Substitutions in a minibinder against a pyridoxamine 5'-phosphate oxidase domain protein

A phenylalanine on a loop marked one end of the binding site on the target, a pyridoxamine 5'-phosphate oxidase N-terminal domain-containing protein from Chloroflexota. Every structure and outcome described here was computed, and nothing was measured at the bench.

Target sequence: MGYLSKAQANRLLGEPIISFLTTINSDGSPHTSPVWHLLNEDNSHIWVATSKTTVKARNLRMDQRVSLVSAADRFPQPWVQVNGAACIKEPMDIDDIVSRLAYHYLGSEQAPIYIREILGNIEFVLVDINPKKILAFDGEE

Starting binder, 63 residues: MSEEERREILDSAISEVLAKMAAVYAEVIANKGDEERVKALRKEYSELYKELFDLVKQDPYIH

Structure prediction before any mutation:
């Protein structure tokens, strides 16, 4: 198994693939759940939108440590592991961020339908991930 | 059905699909060099990934 370059890792993190986010429970055990993510404009932060009432949102208010794994939907299966710290934020433009996520993952036909169903029903917060360590692998072998 | 029960069912369904995807990946590794078998396994993996995607779409915000 070889390593990806930083540019290759950023390209993989820019794909609309399912990621798995791990947060720390109050008892120190891990909690892992699937998420959609975006890279911010300069690729320095990873953004996840979640309901303010989720376990991941609660956990991050108490302990900022996170791990995120993104793996390609193909073979060979390149993958990226991100370790870092996350803040919960309530930006004024959270609805725009949620819409960008929906378009990224669902495309122009399905995203408006999904957005109409969720934006009125879920109070979103931003999980703003600051990467500290990134390991990226080509998935060969 | 309670929200907790719905979440448990969805988590179980996601776990089952992930286990099937892991099994397909293991078969790809075991059949390296058999191009026809690998092609069929990639198709099977792609179909499982679509199923995973649809499950995650249902409940990405409750966890």
């Amino acid at each position: 198994m070889g390593y990806l370059s930083k540019a290759q890792a950023n390209r993989l993190l820019g794909e609309p693939i399912i990621s798995f986010l791990t947060t720390i429970n109050s008892d120190g055990s891990p909690h892992t759940s699937p998420v959609w993510h975006l890279l911010n404009e300069d690729n320095s932060h990873i953004w996840v939108a979640t309901s303010k009432t989720t376990v991941k949102a609660r956990n991050l208010r108490m302990d900022q440590r996170v791990s995120l794994v993104s793996a390609a939907d193909r073979f060979p299966q390149p993958w990226v592991q991100v370790n870092g710290a996350a803040c919960i934020k309530e930006p004024m433009d959270i609805d725009d961020i949620v819409s960008r996520l929906a378009y990224h993952y669902l495309g122009s036909e399905q995203a408006p339908i999904y957005i109409r169903e969720i934006l009125g029903n879920i109070e979103f917060v931003l999980v703003d991930i600051n990467p500290k360590k990134i390991l990226a692998f080509d998935g060969e072998e | 059905m309670s929200e907790e029960e719905r979440r448990e069912i969805l988590d179980s369904a996601i776990s089952e699909v992930l286990a099937k995807m892991a099994a397909v990946y293991a078969e790809v590794i075991a059949n390296k060099g058999d191009e026809e078998r690998v092609k069929a396994l990639r198709k099977e993996y792609s179909e499982l990934y679509k199923e995973l995607f649809d499950l995650v779409k249902q409940d990405p915000y409750i966890h």

That phenylalanine, F75, lay among binder residues Y25 and V28 from helix 1 and R42 and Y45 from helix 2. The rest of helix 2 ran past target I18 toward W36 and Y114. Each mutant was made from the best design so far, the incumbent, and compared with it.

P60L ranked higher than the starting design and became the incumbent. Late in helix 2, the proline had only grazed target P34, K56 and Y114, whereas leucine settled against V35 and W36. Better hydrophobic contact probably helped, and leucine also suits a helix better.

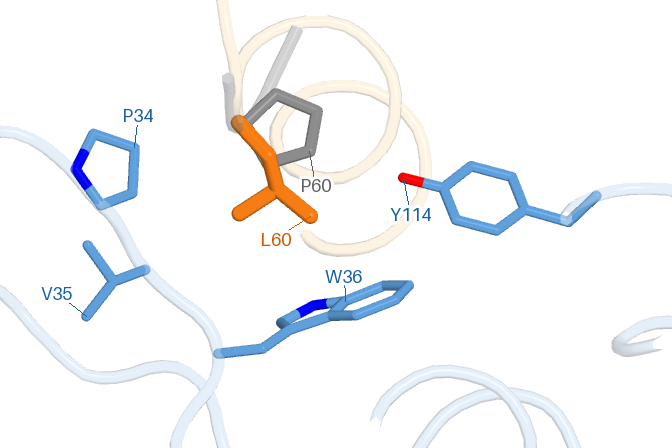
P60L beside target P34, V35, W36 and Y114, with the old side chain gray, the new one orange and target residues blue. These views use one predicted model apiece and draw its polar contacts as dashes; only those that persist from model to model count as bonds in the text.

R42K left the ranking about the same and was not kept. Lysine lay against target F75 as arginine had, suggesting that either long side chain could cover the ring.

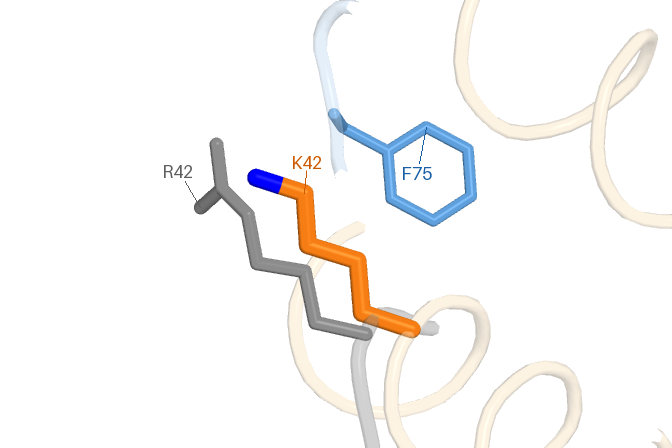
R42K beside target F75.

Y49K+H63Y was predicted to bind far more weakly. Binder Y49, in helix 2, had touched target I18 and D73 and hydrogen-bonded to the I18 backbone, while the terminal H63 had met target S33 and paired backbones with V55 and K56. The mutant could not be placed reliably, so its contacts were unknown, and neither substitution could be blamed alone.

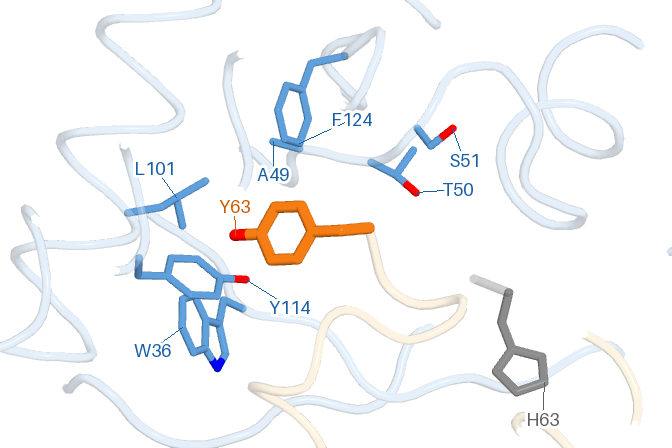
H63Y laid onto the earlier pose, near target W36, T50, Y114 and F124.

S46H+Y61A brought a predicted gain, and both substitutions were carried forward. Position 46 in helix 2 had no lasting target contact before or after. Binder Y61 had rested against target T50, Y114, I118, I122 and F124, but alanine only brushed Y114, I118 and I122. The backbone bonds of binder H63 also disappeared, as did the contact of L60 with target V35. These losses did not explain the gain.

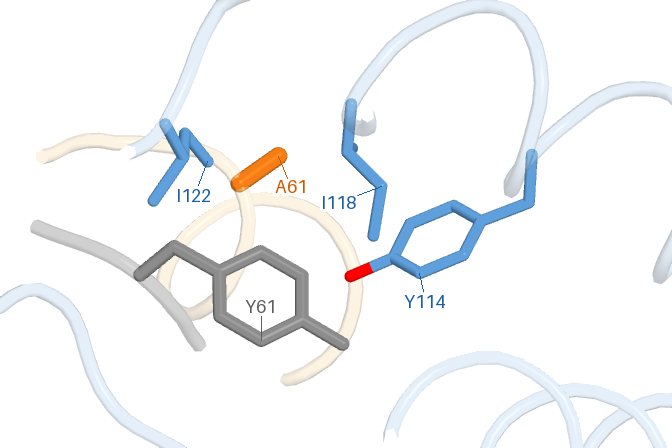
Y61A near target Y114, I118 and I122, with the old binder laid onto the new pose.

L60P+A61L ranked far lower. Proline gave up the contact with target W36, the new leucine met target I122, and the pose shifted. Binder K57 also lost its backbone hydrogen bond to target Y114. The earlier P60L result made proline a likely cause, although A61L was not tested alone.

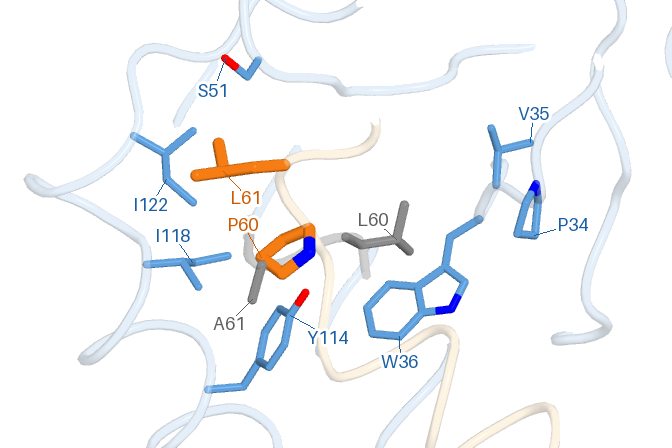
L60P+A61L among target V35, W36, Y114, I118 and I122.

Y45F was computed to be unfavorable. The ring still lay against target F75 and now met D73, but without its hydroxyl it lost the hydrogen bond to Q77. That bond was apparently worth more than the added packing.

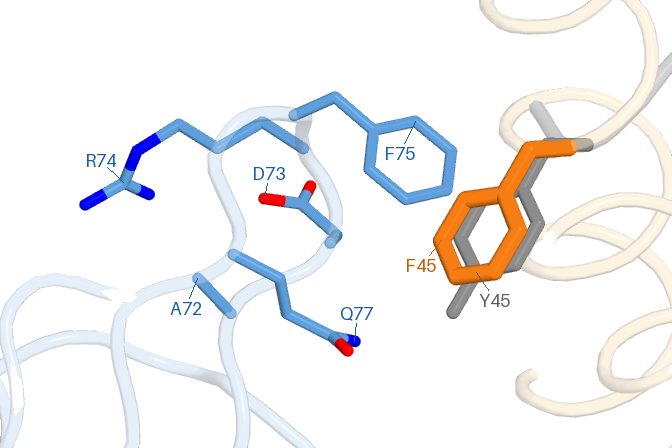
Y45F beside target D73, F75 and Q77.

D11E made no appreciable predicted difference and was set aside. Neither acidic side chain at this helix 1 position held a target contact, though binder H63 picked up one with target T54.

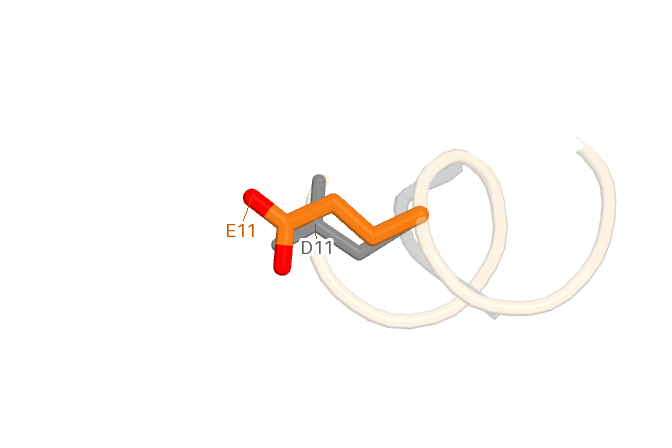
D11E, with no target residue close enough to draw.

L18M produced a large predicted loss. Both side chains reached from helix 1 to target F20, so the local contacts offered little explanation. Elsewhere, binder H63 gained target T54 and binder K57 lost its bond to target Y114. Flexible methionine may have seated the helices differently from branched leucine.

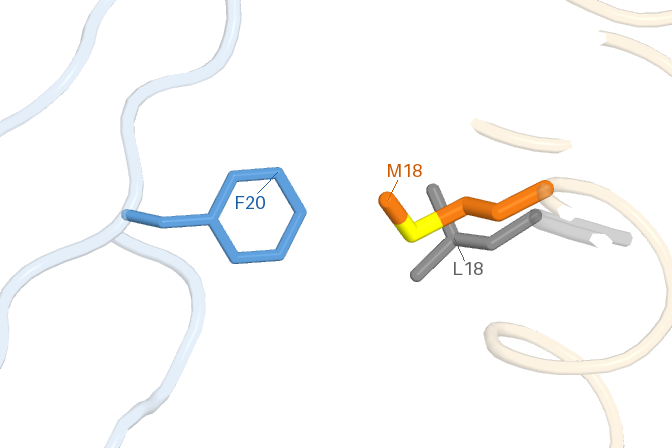
L18M beside target F20.

Y25F+A61K was expected to hurt binding. Phenylalanine kept the contact with target F75, while lysine lay along target Y114 and formed a salt bridge with E117. The cost could have come from the missing hydroxyl or the longer residue at 61, and a new salt bridge did not ensure a gain.

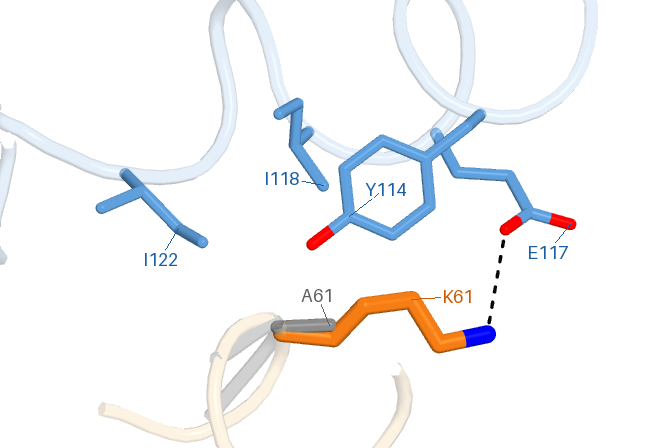
A61K near target Y114, E117, I118 and I122.

L60W ranked lower. Leucine had touched target W36, and tryptophan added V98, L101, Y114, I118 and F124, plus a hydrogen bond to the A49 backbone. The richer contacts did not account for the result, though fitting so large a ring may have strained the interface.

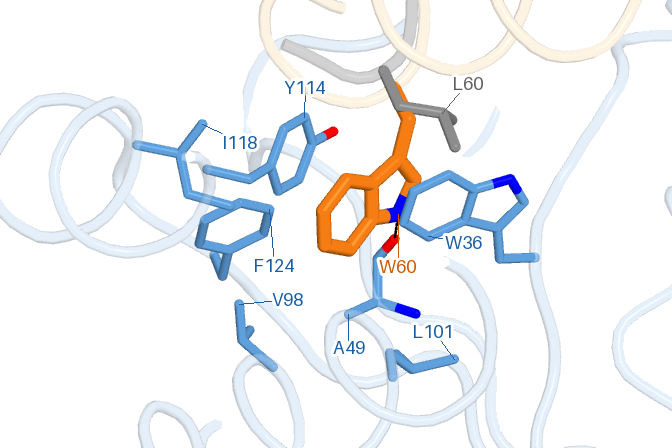
L60W among target W36, A49, V98, L101, Y114, I118 and F124.

With V28A, the binder was predicted to bind more weakly. Alanine still reached target F75 but presumably covered less of it than valine. New contacts from binder Y25 to the target G139 backbone and from binder Y45 to target R74 did not compensate.

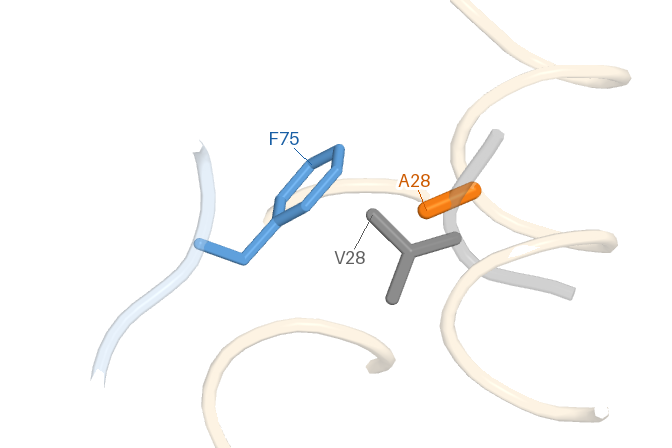
V28A beside target F75.

F53W was computed to be strongly unfavorable. In helix 2, phenylalanine had fitted among target I18, W36, Y105 and L106. Tryptophan kept all but W36, and binder K57 lost its bond to target Y114, suggesting that the larger ring fitted this hydrophobic patch poorly.

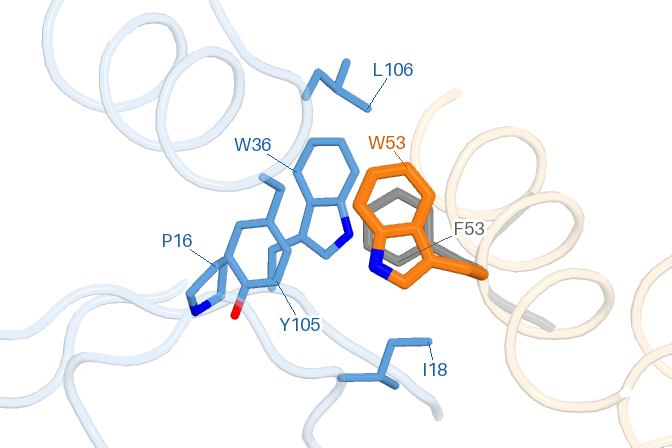
F53W among target I18, W36, Y105 and L106.

A61Y was a predicted loss. Where alanine had made only glancing contact, tyrosine pressed against target T50, I118, I122 and F124. Binder L60 regained target V35, and binder H63 again bonded to target V55 and K56. Because H46 stayed in place, this reversal pointed to alanine as a source of the S46H+Y61A gain, though the contacts did not show why.

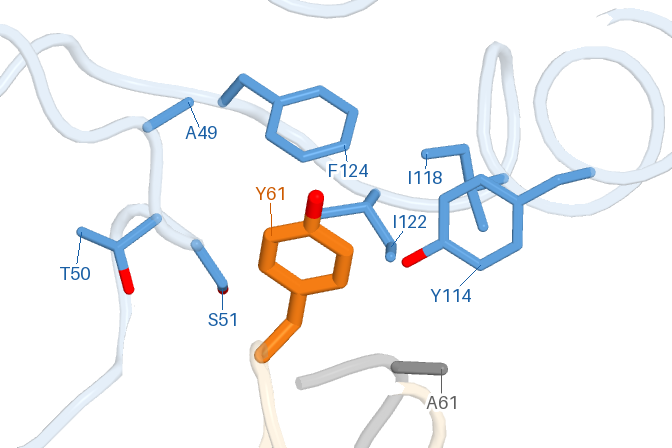
A61Y near target T50, I118, I122 and F124, with the old binder laid onto the new pose.

V56Y ranked far below the incumbent. Valine had sat on helix 2 against target I18 and P34, and no dependable pose emerged with tyrosine. The space was probably too tight for an aromatic ring.

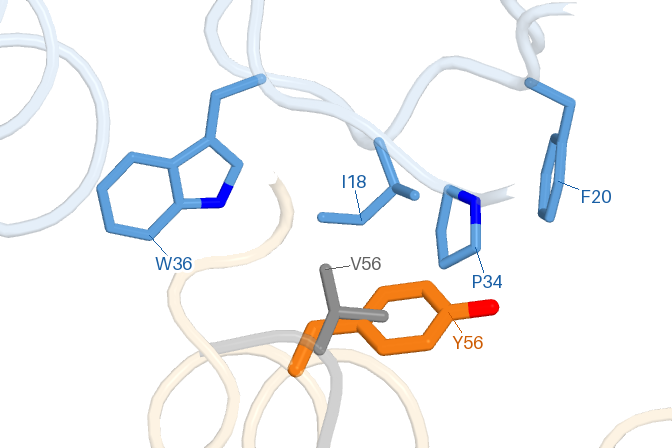
V56Y near target I18, F20, P34 and W36.

D59Y was predicted to bind more tightly and became the incumbent. Aspartate, late in helix 2, had scarcely reached target P34, whereas tyrosine lay against both S33 and P34, and binder L60 recovered target V35. Aromatic rings often pack well on proline, which plausibly explained the gain.

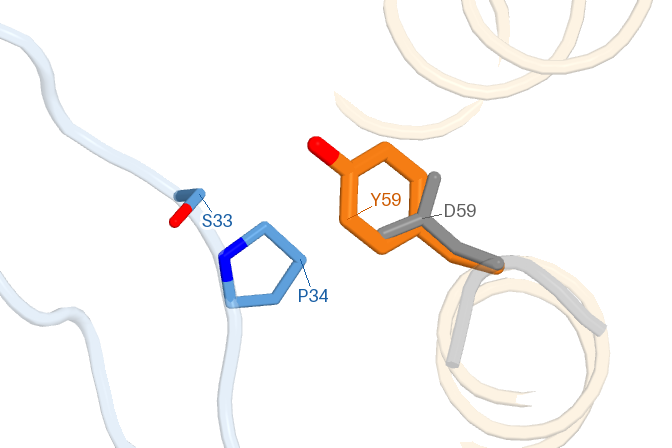
D59Y beside target S33 and P34.

D11E+I29Q ranked about level with the new incumbent and was dropped. In helix 1, position 11 still lacked a stable target contact, and position 29 went from none to a light touch on target E141, consistent with both being peripheral.

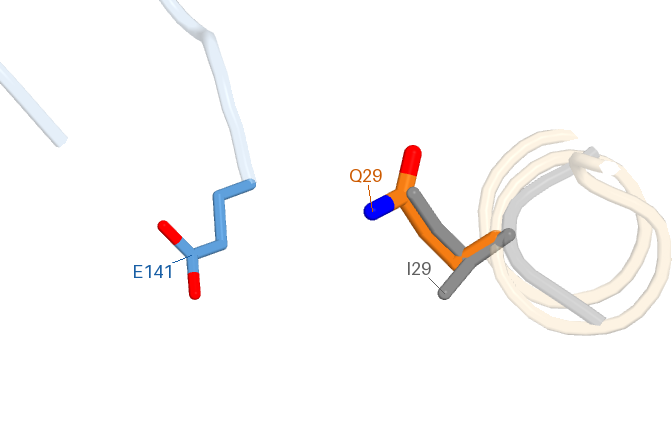
I29Q near target E141.

L52Y was expected to hurt. Leucine in helix 2 had touched target I18, and tyrosine reached F20 as well. However, binder Y49 lost its packing against target I18, and binder K57 its bond to target Y114, so the added bulk may have displaced better contacts.

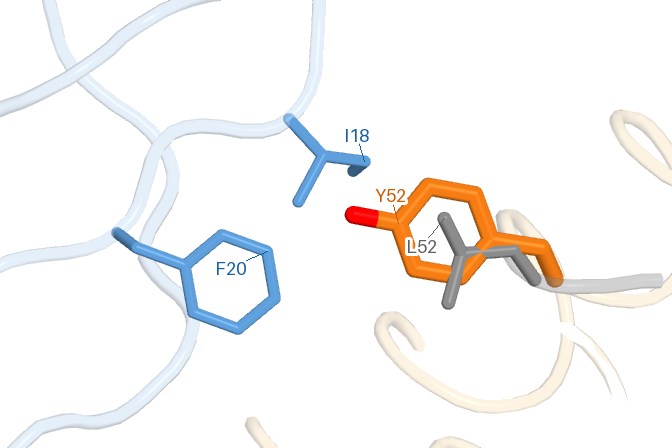
L52Y beside target I18 and F20.

L18Q+F53Y ranked lower. Glutamine kept the contact with target F20. Tyrosine held on to target I18 and Y105 and hydrogen-bonded to the P16 and Y105 backbones, but lost L106. Both substitutions put polar groups against hydrophobic surface, and either could have been responsible.

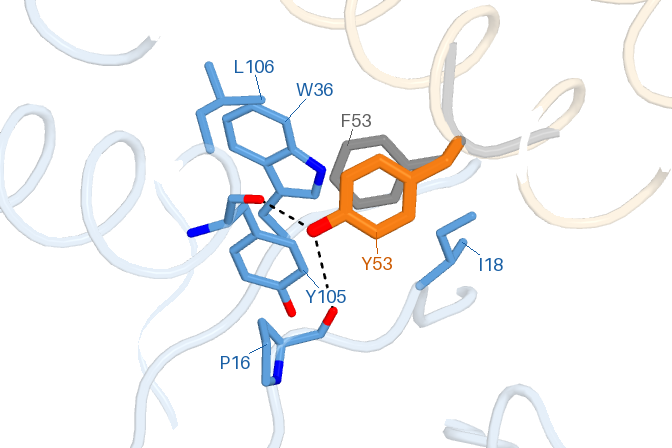
F53Y among target P16, I18, Y105 and L106.

R42K, made now on the incumbent carrying Y59, was computed to be roughly neutral and was not adopted. Lysine stayed against target F75 but lost arginine's hydrogen bond to its backbone, while binder Y45 and F53 gained target D73 and W36, respectively. The bond was either dispensable or offset by these contacts.

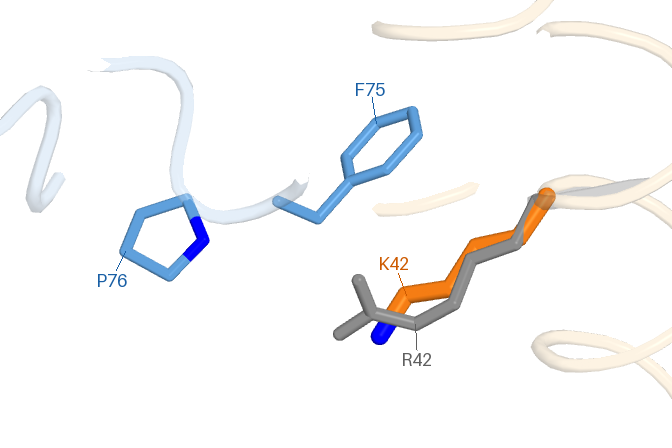
R42K beside target F75 and P76.

The best design overall carried S46H+D59Y+P60L+Y61A. It ranked far higher than the start, and its interface was predicted with confidence.

Final sequence: MSEEERREILDSAISEVLAKMAAVYAEVIANKGDEERVKALRKEYHELYKELFDLVKQYLAIH

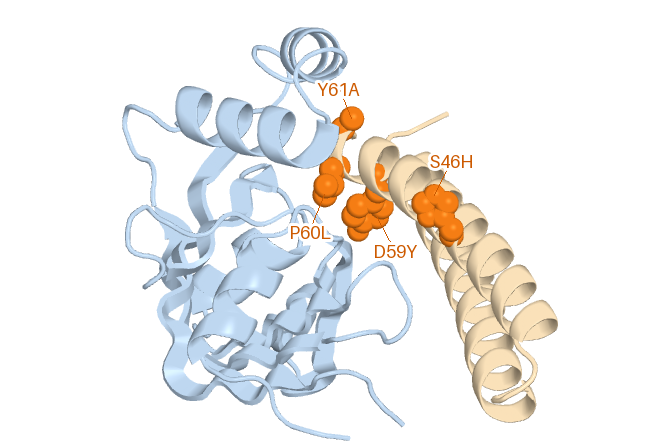
The final complex, with the target pale blue, the binder pale orange and side chains that differ from the start as orange spheres.

The predictions favored a binder that surrounded target F75 with an aromatic ring at 25, valine rather than alanine at 28, arginine or lysine at 42, and a tyrosine at 45 able to bond to target Q77. Around target I18 and F20, they favored closely fitted hydrophobic side chains: binder L18, L52, F53 and V56. Binder Y49 added a hydrogen bond to the target backbone there, though its contribution was never isolated. Toward the binder's end, the preference was for tyrosine at 59 against target P34, leucine at 60 against target V35 and W36, and a small alanine at 61.

The predictions disfavored larger aromatic rings at binder positions 52, 53, 56, 60 and 61, methionine at 18 and proline at 60. They also argued against disturbing the backbone hydrogen bond from binder K57 to target Y114, since every mutant that lost it ranked lower.